Biochemist: What is the starting design, and how does it sit?

Structural biologist: The target is a bacterial Hpt domain-containing protein: MSSEIIDLDILNELKEIMEDDFDELIETFIDDGQKQVDDLRVAIDASIAPDIRRIAHTLKGSSANLGANALSETCKVLEHDAAEDNLSDANNQYEKIKNAYEAVKASLAENF

The starting minibinder is: SIKRKIKRLIGIIENVLELFVDAVEAGDPEYARKKLERIEKYEEYLEAYLEKWEEEQGRRFFR

Co-folded model of the target and the binder:
Amino acid sequence: MSSEIIDLDILNELKEIMEDDFDELIETFIDDGQKQVDDLRVAIDASIAPDIRRIAHTLKGSSANLGANALSETCKVLEHDAAEDNLSDANNQYEKIKNAYEAVKASLAENF
Amino acid sequence: SIKRKIKRLIGIIENVLELFVDAVEAGDPEYARKKLERIEKYEEYLEAYLEKWEEEQGRRFFR
């Protein structure tokens, strides 16, 4: 569907690079991503901007590496806001991240 | 290109290191160990592609 959810050219290149370990790369992205989404909820509830920034930064990188551009962009917004101690929109940004993550997970399951 | 594949591998390894840091911050040594094992595995791929890249550049390895 949309290449903004998942860039299949990037994933196909990763499949070539990782060979037999590609399935594990995808599985660990999903497991790690779920943990990061859960940890973001906790950090936002606690209003701990450094934790929010760190977690958003890591998920931004994970999603960019797999070509999940929309998820990466939503993480970048929250990361930037947290770096400035601006948590006023954090709940809204969390919901955008959670929804984008779920879309990525669904797309990965459909294609791989 | 080989260079692009090396850059993708480097990006993945950097991200796994960030997950390792996150595990340390969370006090989760089991998760940290799993990330270290992933880094060790991915470094083998990086070495293989580095060798391919060196061959593409026309470099010779002598000992």
């Amino acid at each position: 569907m949309s290449s903004e959810i998942i860039d299949l050219d990037i994933l196909n290149e990763l499949k070539e690079i990782m060979e037999d370990d590609f399935d594990e790369l995808i599985e660990t992205f999903i497991d790690d991503g779920q943990k990061q989404v859960d940890d973001l909820r906790v950090a936002i509830d606690a209003s701990i901007a450094p934790d929010i920034r760190r977690i958003a930064h890591t998920l931004k990188g994970s999603s960019a590496n797999l070509g999940a551009n929309a998820l990466s962009e939503t993480c970048k917004v929250l990361e930037h806001d947290a770096a400035e101690d601006n948590l006023s929109d954090a709940n809204n940004q969390y919901e955008k991240i959670k929804n984008a993550y779920e879309a990525v997970k669904a797309s990965l399951a459909e294609n791989f | 290109s080989i260079k692009r594949k090396i850059k993708r591998l480097i990006g993945i390894i950097e991200n796994v290191l960030e997950l390792f840091v996150d595990a340390v911050e969370a006090g989760d040594p089991e998760y940290a160990r799993k990330k270290l094992e992933r880094i060790e595995k991915y470094e083998e791929y990086l070495e293989a592609y580095l060798e391919k890249w060196e061959e593409e550049q026309g470099r010779r390895f002598f000992r």

All structures and outcomes here are computed predictions, not measurements. The binder's first helix runs from the target's Glu13 and Ile17, past Asn65 and Thr58, to Arg54. Its second meets the target's Asp32, Asp21 and Met18.

Biochemist: Do tyrosine in place of Gly11, glutamine in place of Asn15 and lysine in place of Glu18 impair binding?

Structural biologist: Yes, predicted binding is severely impaired, with no reliable pose. Gly11's backbone hydrogen-bonded to the target's Asn65, and Asn15 to its Thr58 and Ser62. Larger residues may not fit there.

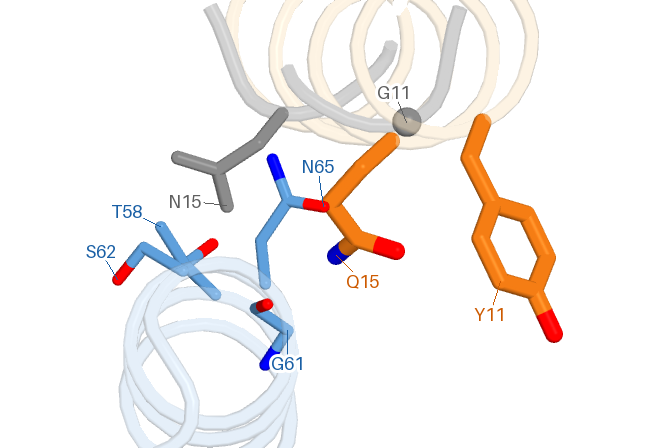
Gln15 and Tyr11 near target Thr58, Ser62 and Asn65, with old side chains gray, new ones orange and target residues blue. The close-ups each come from a single predicted structure, whose polar contacts are dashed; only those that persist from model to model count as bonds in the text.

Biochemist: Do leucine in place of Ile12 and tryptophan in place of Tyr49 undermine what the design does well?

Structural biologist: No, they are predicted to build on it, and this variant becomes the incumbent. Leu12 keeps isoleucine's contacts with the target's Leu14, Leu25 and Asn65. Trp49 still rests against target Ile17 and adds a hydrogen bond to its backbone, a plausible source of the gain.

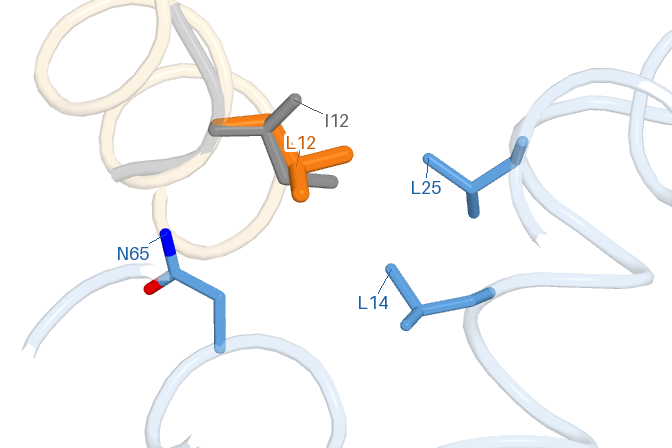
Leucine in place of Ile12, with target Leu14, Leu25 and Asn65.

Biochemist: Can you tell whether valine in place of Arg4, aspartate in place of Glu18 and tryptophan in place of Tyr45 damage the interface?

Structural biologist: Yes, predicted binding suffers. Position 4 loses its salt bridge to target Glu13, and position 45 its hydrogen bond to the backbone of target Met18. Asp18 still bonds to target His57. Either loss might contribute.

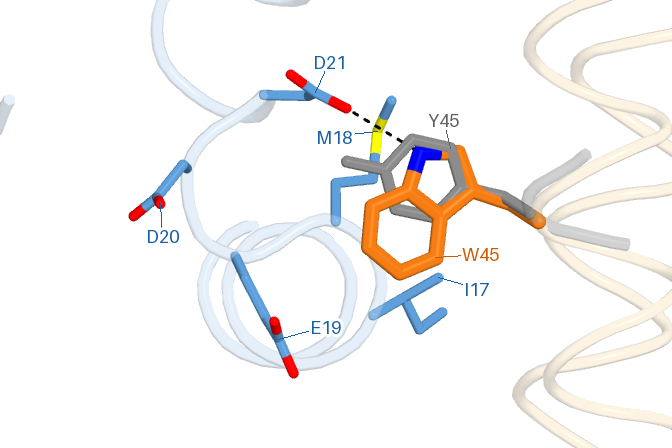
Tryptophan in place of Tyr45, with target Ile17 through Asp21.

Biochemist: Should I expect valine in place of Ile6 and lysine in place of Tyr45 to change binding?

Structural biologist: Yes, expect a change for the better, making this the incumbent. Position 6 has no lasting target contact either way. Lys45 keeps the bond to target Met18's backbone and forms salt bridges with Glu19 and Asp21, so positive charge seems to suit that acidic target loop.

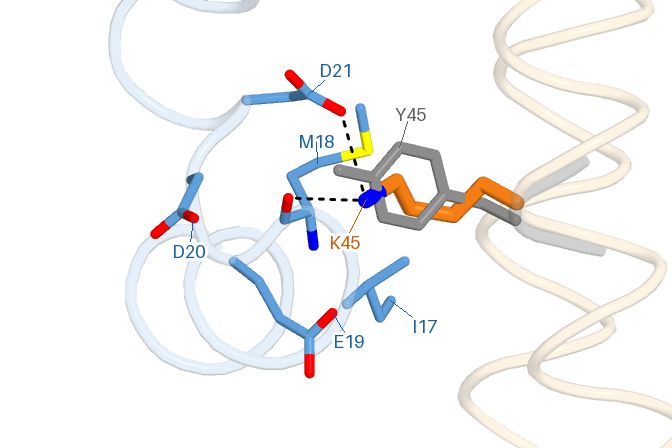
Lysine in place of Tyr45, with target Met18, Glu19 and Asp21.

Biochemist: Give me the expected outcome of alanine in place of Leu12 and glutamate in place of Lys52.

Structural biologist: Likely much weaker than the incumbent. Alanine cannot reach the target's Leu14 and Leu25, and reversing the charge at 52 removes a salt bridge to its Glu19.

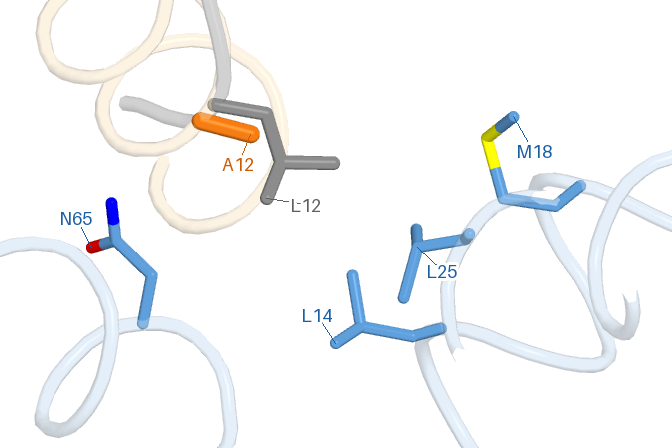
Alanine in place of Leu12, with target Leu14, Leu25 and Asn65.

Biochemist: What comes of methionine in place of Leu19, asparagine in place of Glu25 and asparagine in place of Arg38?

Structural biologist: A predicted improvement, and the new incumbent. Met19 touches target Asp32 and Thr58 as leucine did, while the asparagines give up contacts with target Arg54 and Asp32. Elsewhere, binder Glu18 gains a bond to target Thr58, and binder Tyr42 reaches target Leu25, but other contacts disappear. The cause is unclear.

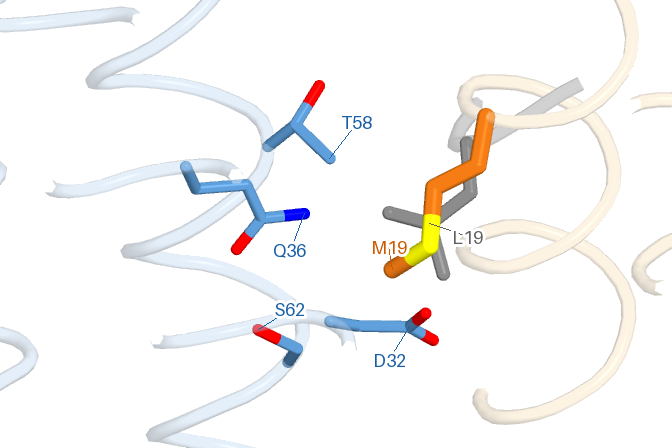
Methionine in place of Leu19, with target Asp32 and Thr58.

Biochemist: Do alanine in place of Leu12 and asparagine in place of Glu18 impair binding?

Structural biologist: Yes, sharply, in the prediction. The pose shifts, Ala12 trades target Leu25 and Asn65 for Met18, and Asn18 loses glutamate's bonds to target His57 and Thr58. Both Ala12 variants fare badly, suggesting this position needs hydrophobic bulk.

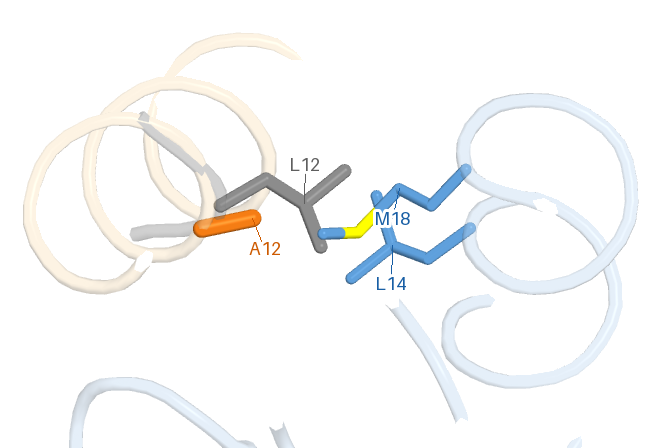
Alanine in place of Leu12 near target Leu14 and Met18, with the old binder laid onto the new pose.

Biochemist: Do tyrosine in place of Lys5 and alanine in place of Tyr31 undermine the incumbent?

Structural biologist: Yes, they are predicted to undermine it badly. Tyr5 still touches target Ile17 but, being uncharged, loses the salt bridges to Glu13 and Glu16. Ala31 gives up tyrosine's hydrogen bond to target Asp32.

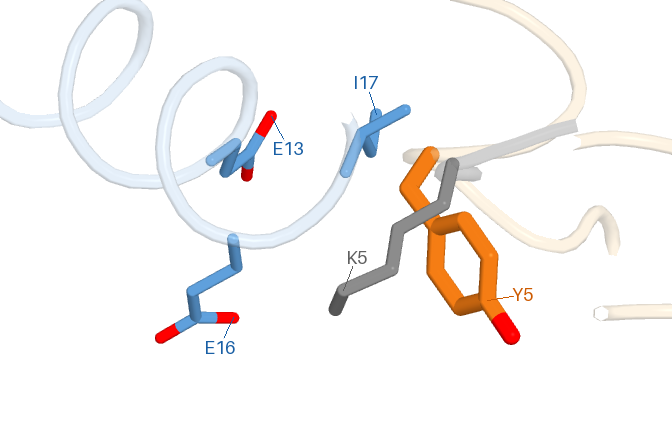
Tyrosine in place of Lys5, with target Glu13, Glu16 and Ile17.

Biochemist: Would lysine in place of Arg4, asparagine in place of Lys41 and tryptophan in place of Lys45 damage the interface?

Structural biologist: Yes, predicted binding suffers greatly. Lys4 lets go of target Glu13, and both salt bridges to target Asp21 vanish, though Asn41 bonds to target Glu24. Trp45 again misses target Met18's backbone. Leaving the acidic loop with fewer partners probably hurts.

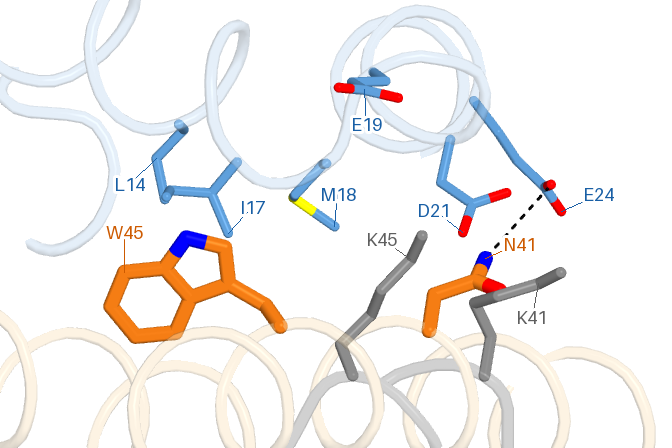
Trp45 and Asn41 replacing lysines, with target Met18, Asp21 and Glu24.

Biochemist: Should I expect glycine in place of Leu9 and phenylalanine in place of Gly11 to leave binding intact?

Structural biologist: No, expect a large change for the worse, with no dependable pose. Glycine removes the side chain that met target Ile17 and may loosen the helix, while another aromatic ring at 11 could crowd target Asn65.

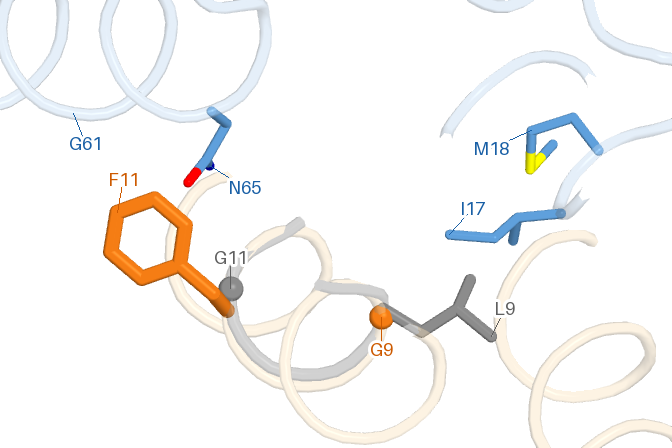
Gly9 and Phe11 laid onto the earlier pose, with target Ile17, Gly61 and Asn65.

Biochemist: Report the expected outcome of methionine in place of Tyr31 and glycine in place of Tyr42.

Structural biologist: Likely far below the incumbent, and the binder cannot be placed with confidence. Methionine lacks tyrosine's hydroxyl for target Asp32, and glycine removes the ring that covered target Met18 and Leu25. Either could be responsible.

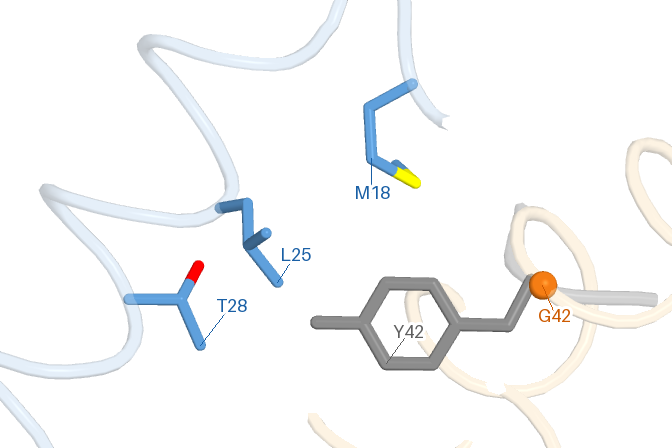
Glycine in place of Tyr42 laid onto the earlier pose, with target Met18, Leu25 and Thr28.

Biochemist: What's the outcome of methionine in place of Leu9, arginine in place of Asn15 and arginine in place of Lys35?

Structural biologist: A large predicted reduction. Met9 and Arg35 preserve the contacts with target Ile17 and Asp32, so suspicion falls on Arg15. It lies against target Gly61 and loses asparagine's bond to the Thr58 backbone.

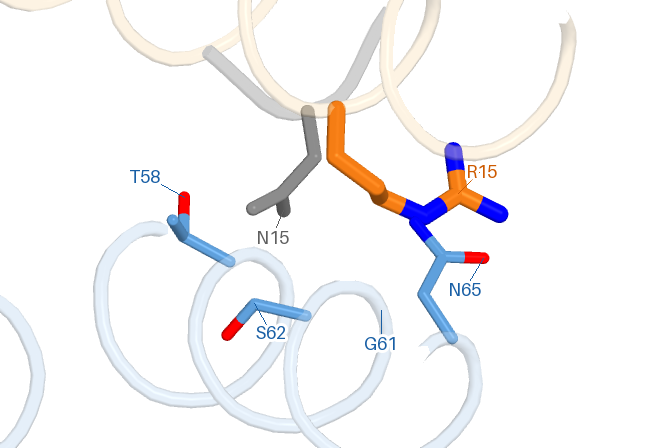
Arginine in place of Asn15, with target Thr58, Gly61 and Ser62.

Biochemist: Do lysine in place of Arg4 and tyrosine in place of Lys35 impair binding?

Structural biologist: Yes, predicted binding is impaired. This time Lys4 keeps the salt bridge to target Glu13. The likelier trouble is at target Asp32, which loses its bonds to binder positions 35 and 31, although binder Lys34 steps in.

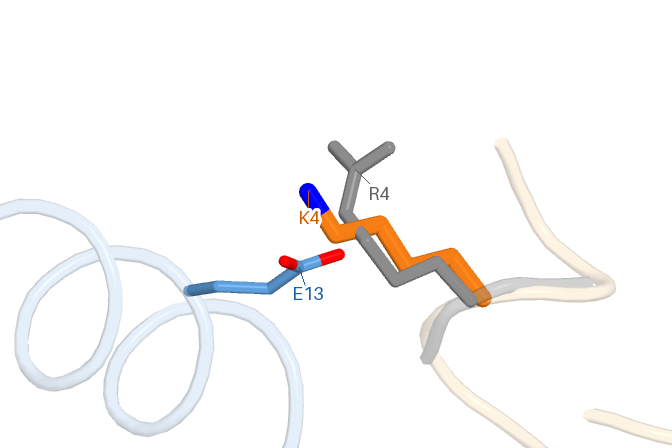
Lysine in place of Arg4, with target Glu13.

Biochemist: Do leucine in place of Arg4, methionine in place of Arg8 and serine in place of Asp22 undermine the incumbent?

Structural biologist: No, the variant is predicted to keep pace, though the incumbent stays. Three salt bridges go, but Met8 still lies against target Glu13, Leu14 and Ile17, and Ser22 hydrogen-bonds to target Arg54. Packing may matter more than positive charge at 8.

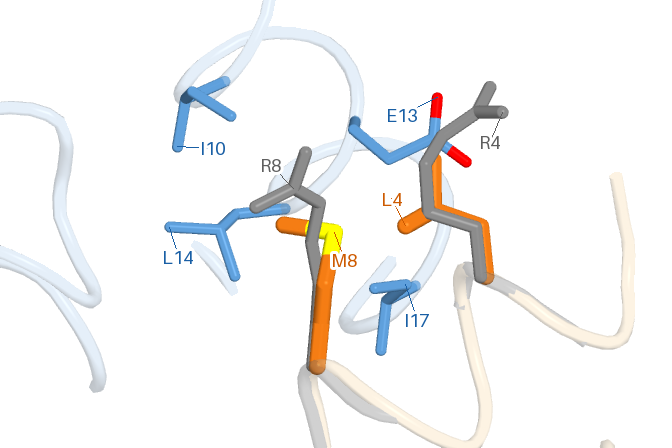
Met8 and Leu4 replacing arginines, with target Glu13, Leu14 and Ile17.

Biochemist: Can you tell whether threonine in place of Arg4, asparagine in place of Asp22 and threonine in place of Leu50 damage the interface?

Structural biologist: Predicted binding holds, without displacing the incumbent. Thr4 only grazes target Glu13, Asn22 touches target Arg54 without a salt bridge, and position 50 stays off the interface. The charges at 4 and 22 again look dispensable.

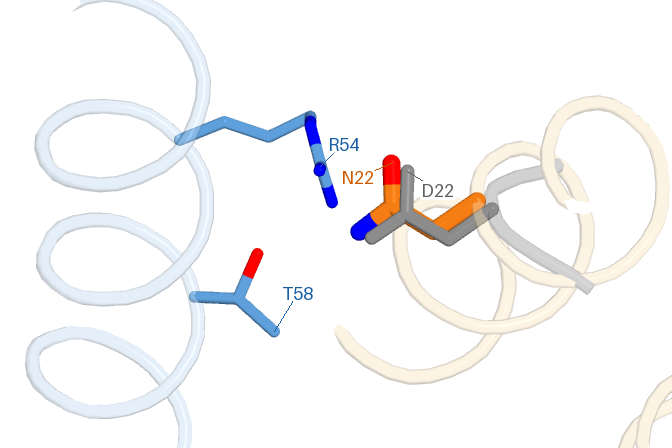
Asparagine in place of Asp22, with target Arg54 and Thr58.

Biochemist: Should I expect alanine in place of Lys5, glutamate in place of Arg8 and leucine in place of Tyr31 to change binding?

Structural biologist: Yes, expect it to be much worse. Ala5 cannot pair with target Glu13 and Glu16. Glu8 moves to target Asn65, perhaps repelled by Glu13, and Leu31 cannot hydrogen-bond to target Asp32.

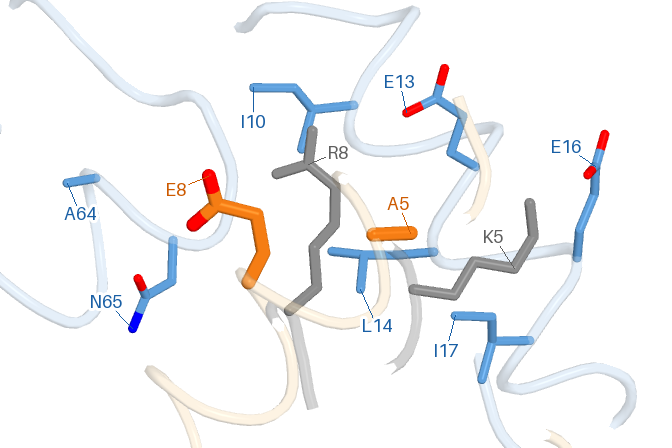
Ala5 and Glu8 replacing Lys5 and Arg8, with target Glu13, Glu16 and Asn65.

Biochemist: Give me the expected outcome of phenylalanine in place of Leu9, lysine in place of Leu12 and serine in place of Asn15.

Structural biologist: Likely severely impaired, with no trustworthy pose. Lysine would bring charge to the hydrophobic patch around target Leu25, serine may be too short to reach target Thr58, and phenylalanine could crowd target Ile17.

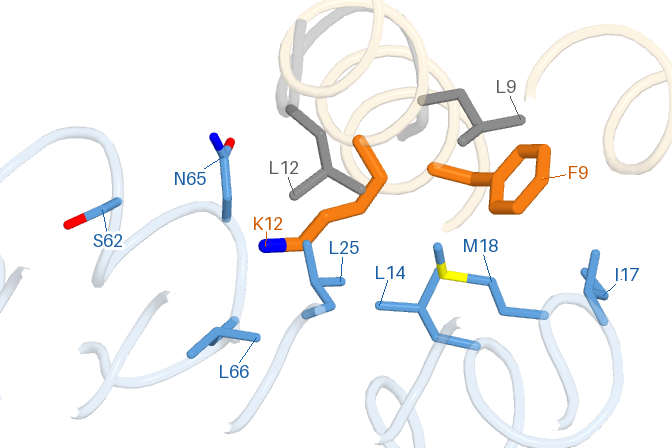
Lys12 and Phe9 replacing leucines, with target Leu14, Ile17 and Leu25.

Biochemist: What's the outcome of phenylalanine in place of Arg4 and phenylalanine in place of Asn15?

Structural biologist: A steep predicted reduction. Phe4 touches target Glu13 without a salt bridge, a loss tolerated before. That points to Phe15, which lies on target His57 and Gly61 and cannot bond to the Thr58 backbone.

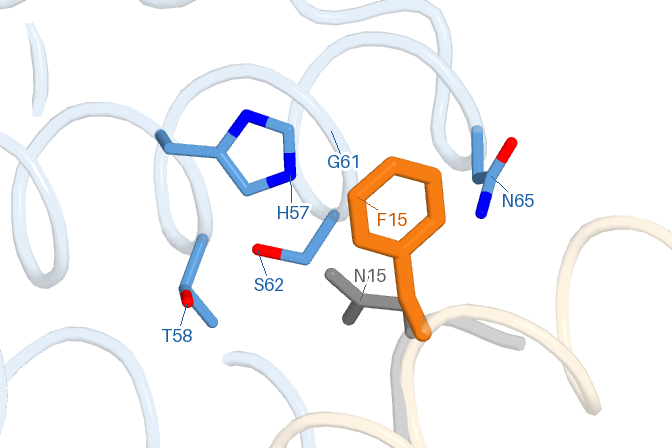
Phenylalanine in place of Asn15, with target His57, Thr58 and Gly61.

Biochemist: Which design is best overall?

Structural biologist: The incumbent carrying Val6, Leu12, Met19, Asn25, Asn38, Lys45 and Trp49, predicted to bind far better than the start: SIKRKVKRLIGLIENVLEMFVDAVNAGDPEYARKKLENIEKYEEKLEAWLEKWEEEQGRRFFR

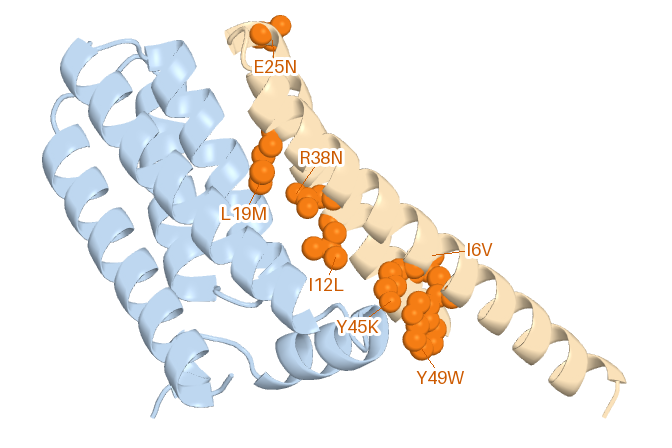
The final complex, with the target pale blue, the binder pale orange and mutated side chains as orange spheres.

Biochemist: What does this target want from a binder?

Structural biologist: Mutations always came in groups, so single-position lessons are inferences. The predictions favor a close-fitting center, with binder Gly11 against target Asn65 and binder Asn15 bonded to the target's Thr58 backbone. They favor hydrophobic bulk at binder positions 9, 12, 42 and 49, over the target's Ile17, Met18 and Leu25.

Around that, they favor lysines at binder positions 5, 35, 41, 45 and 52 facing the target's acidic residues, and Tyr31 bonded to target Asp32. Binder positions 4 and 22 are forgiving, and 8 can take methionine. They disfavor aromatics at 11, replacing Asn15, a small or charged residue at 12, tryptophan at 45, and negative charge facing the target's glutamates.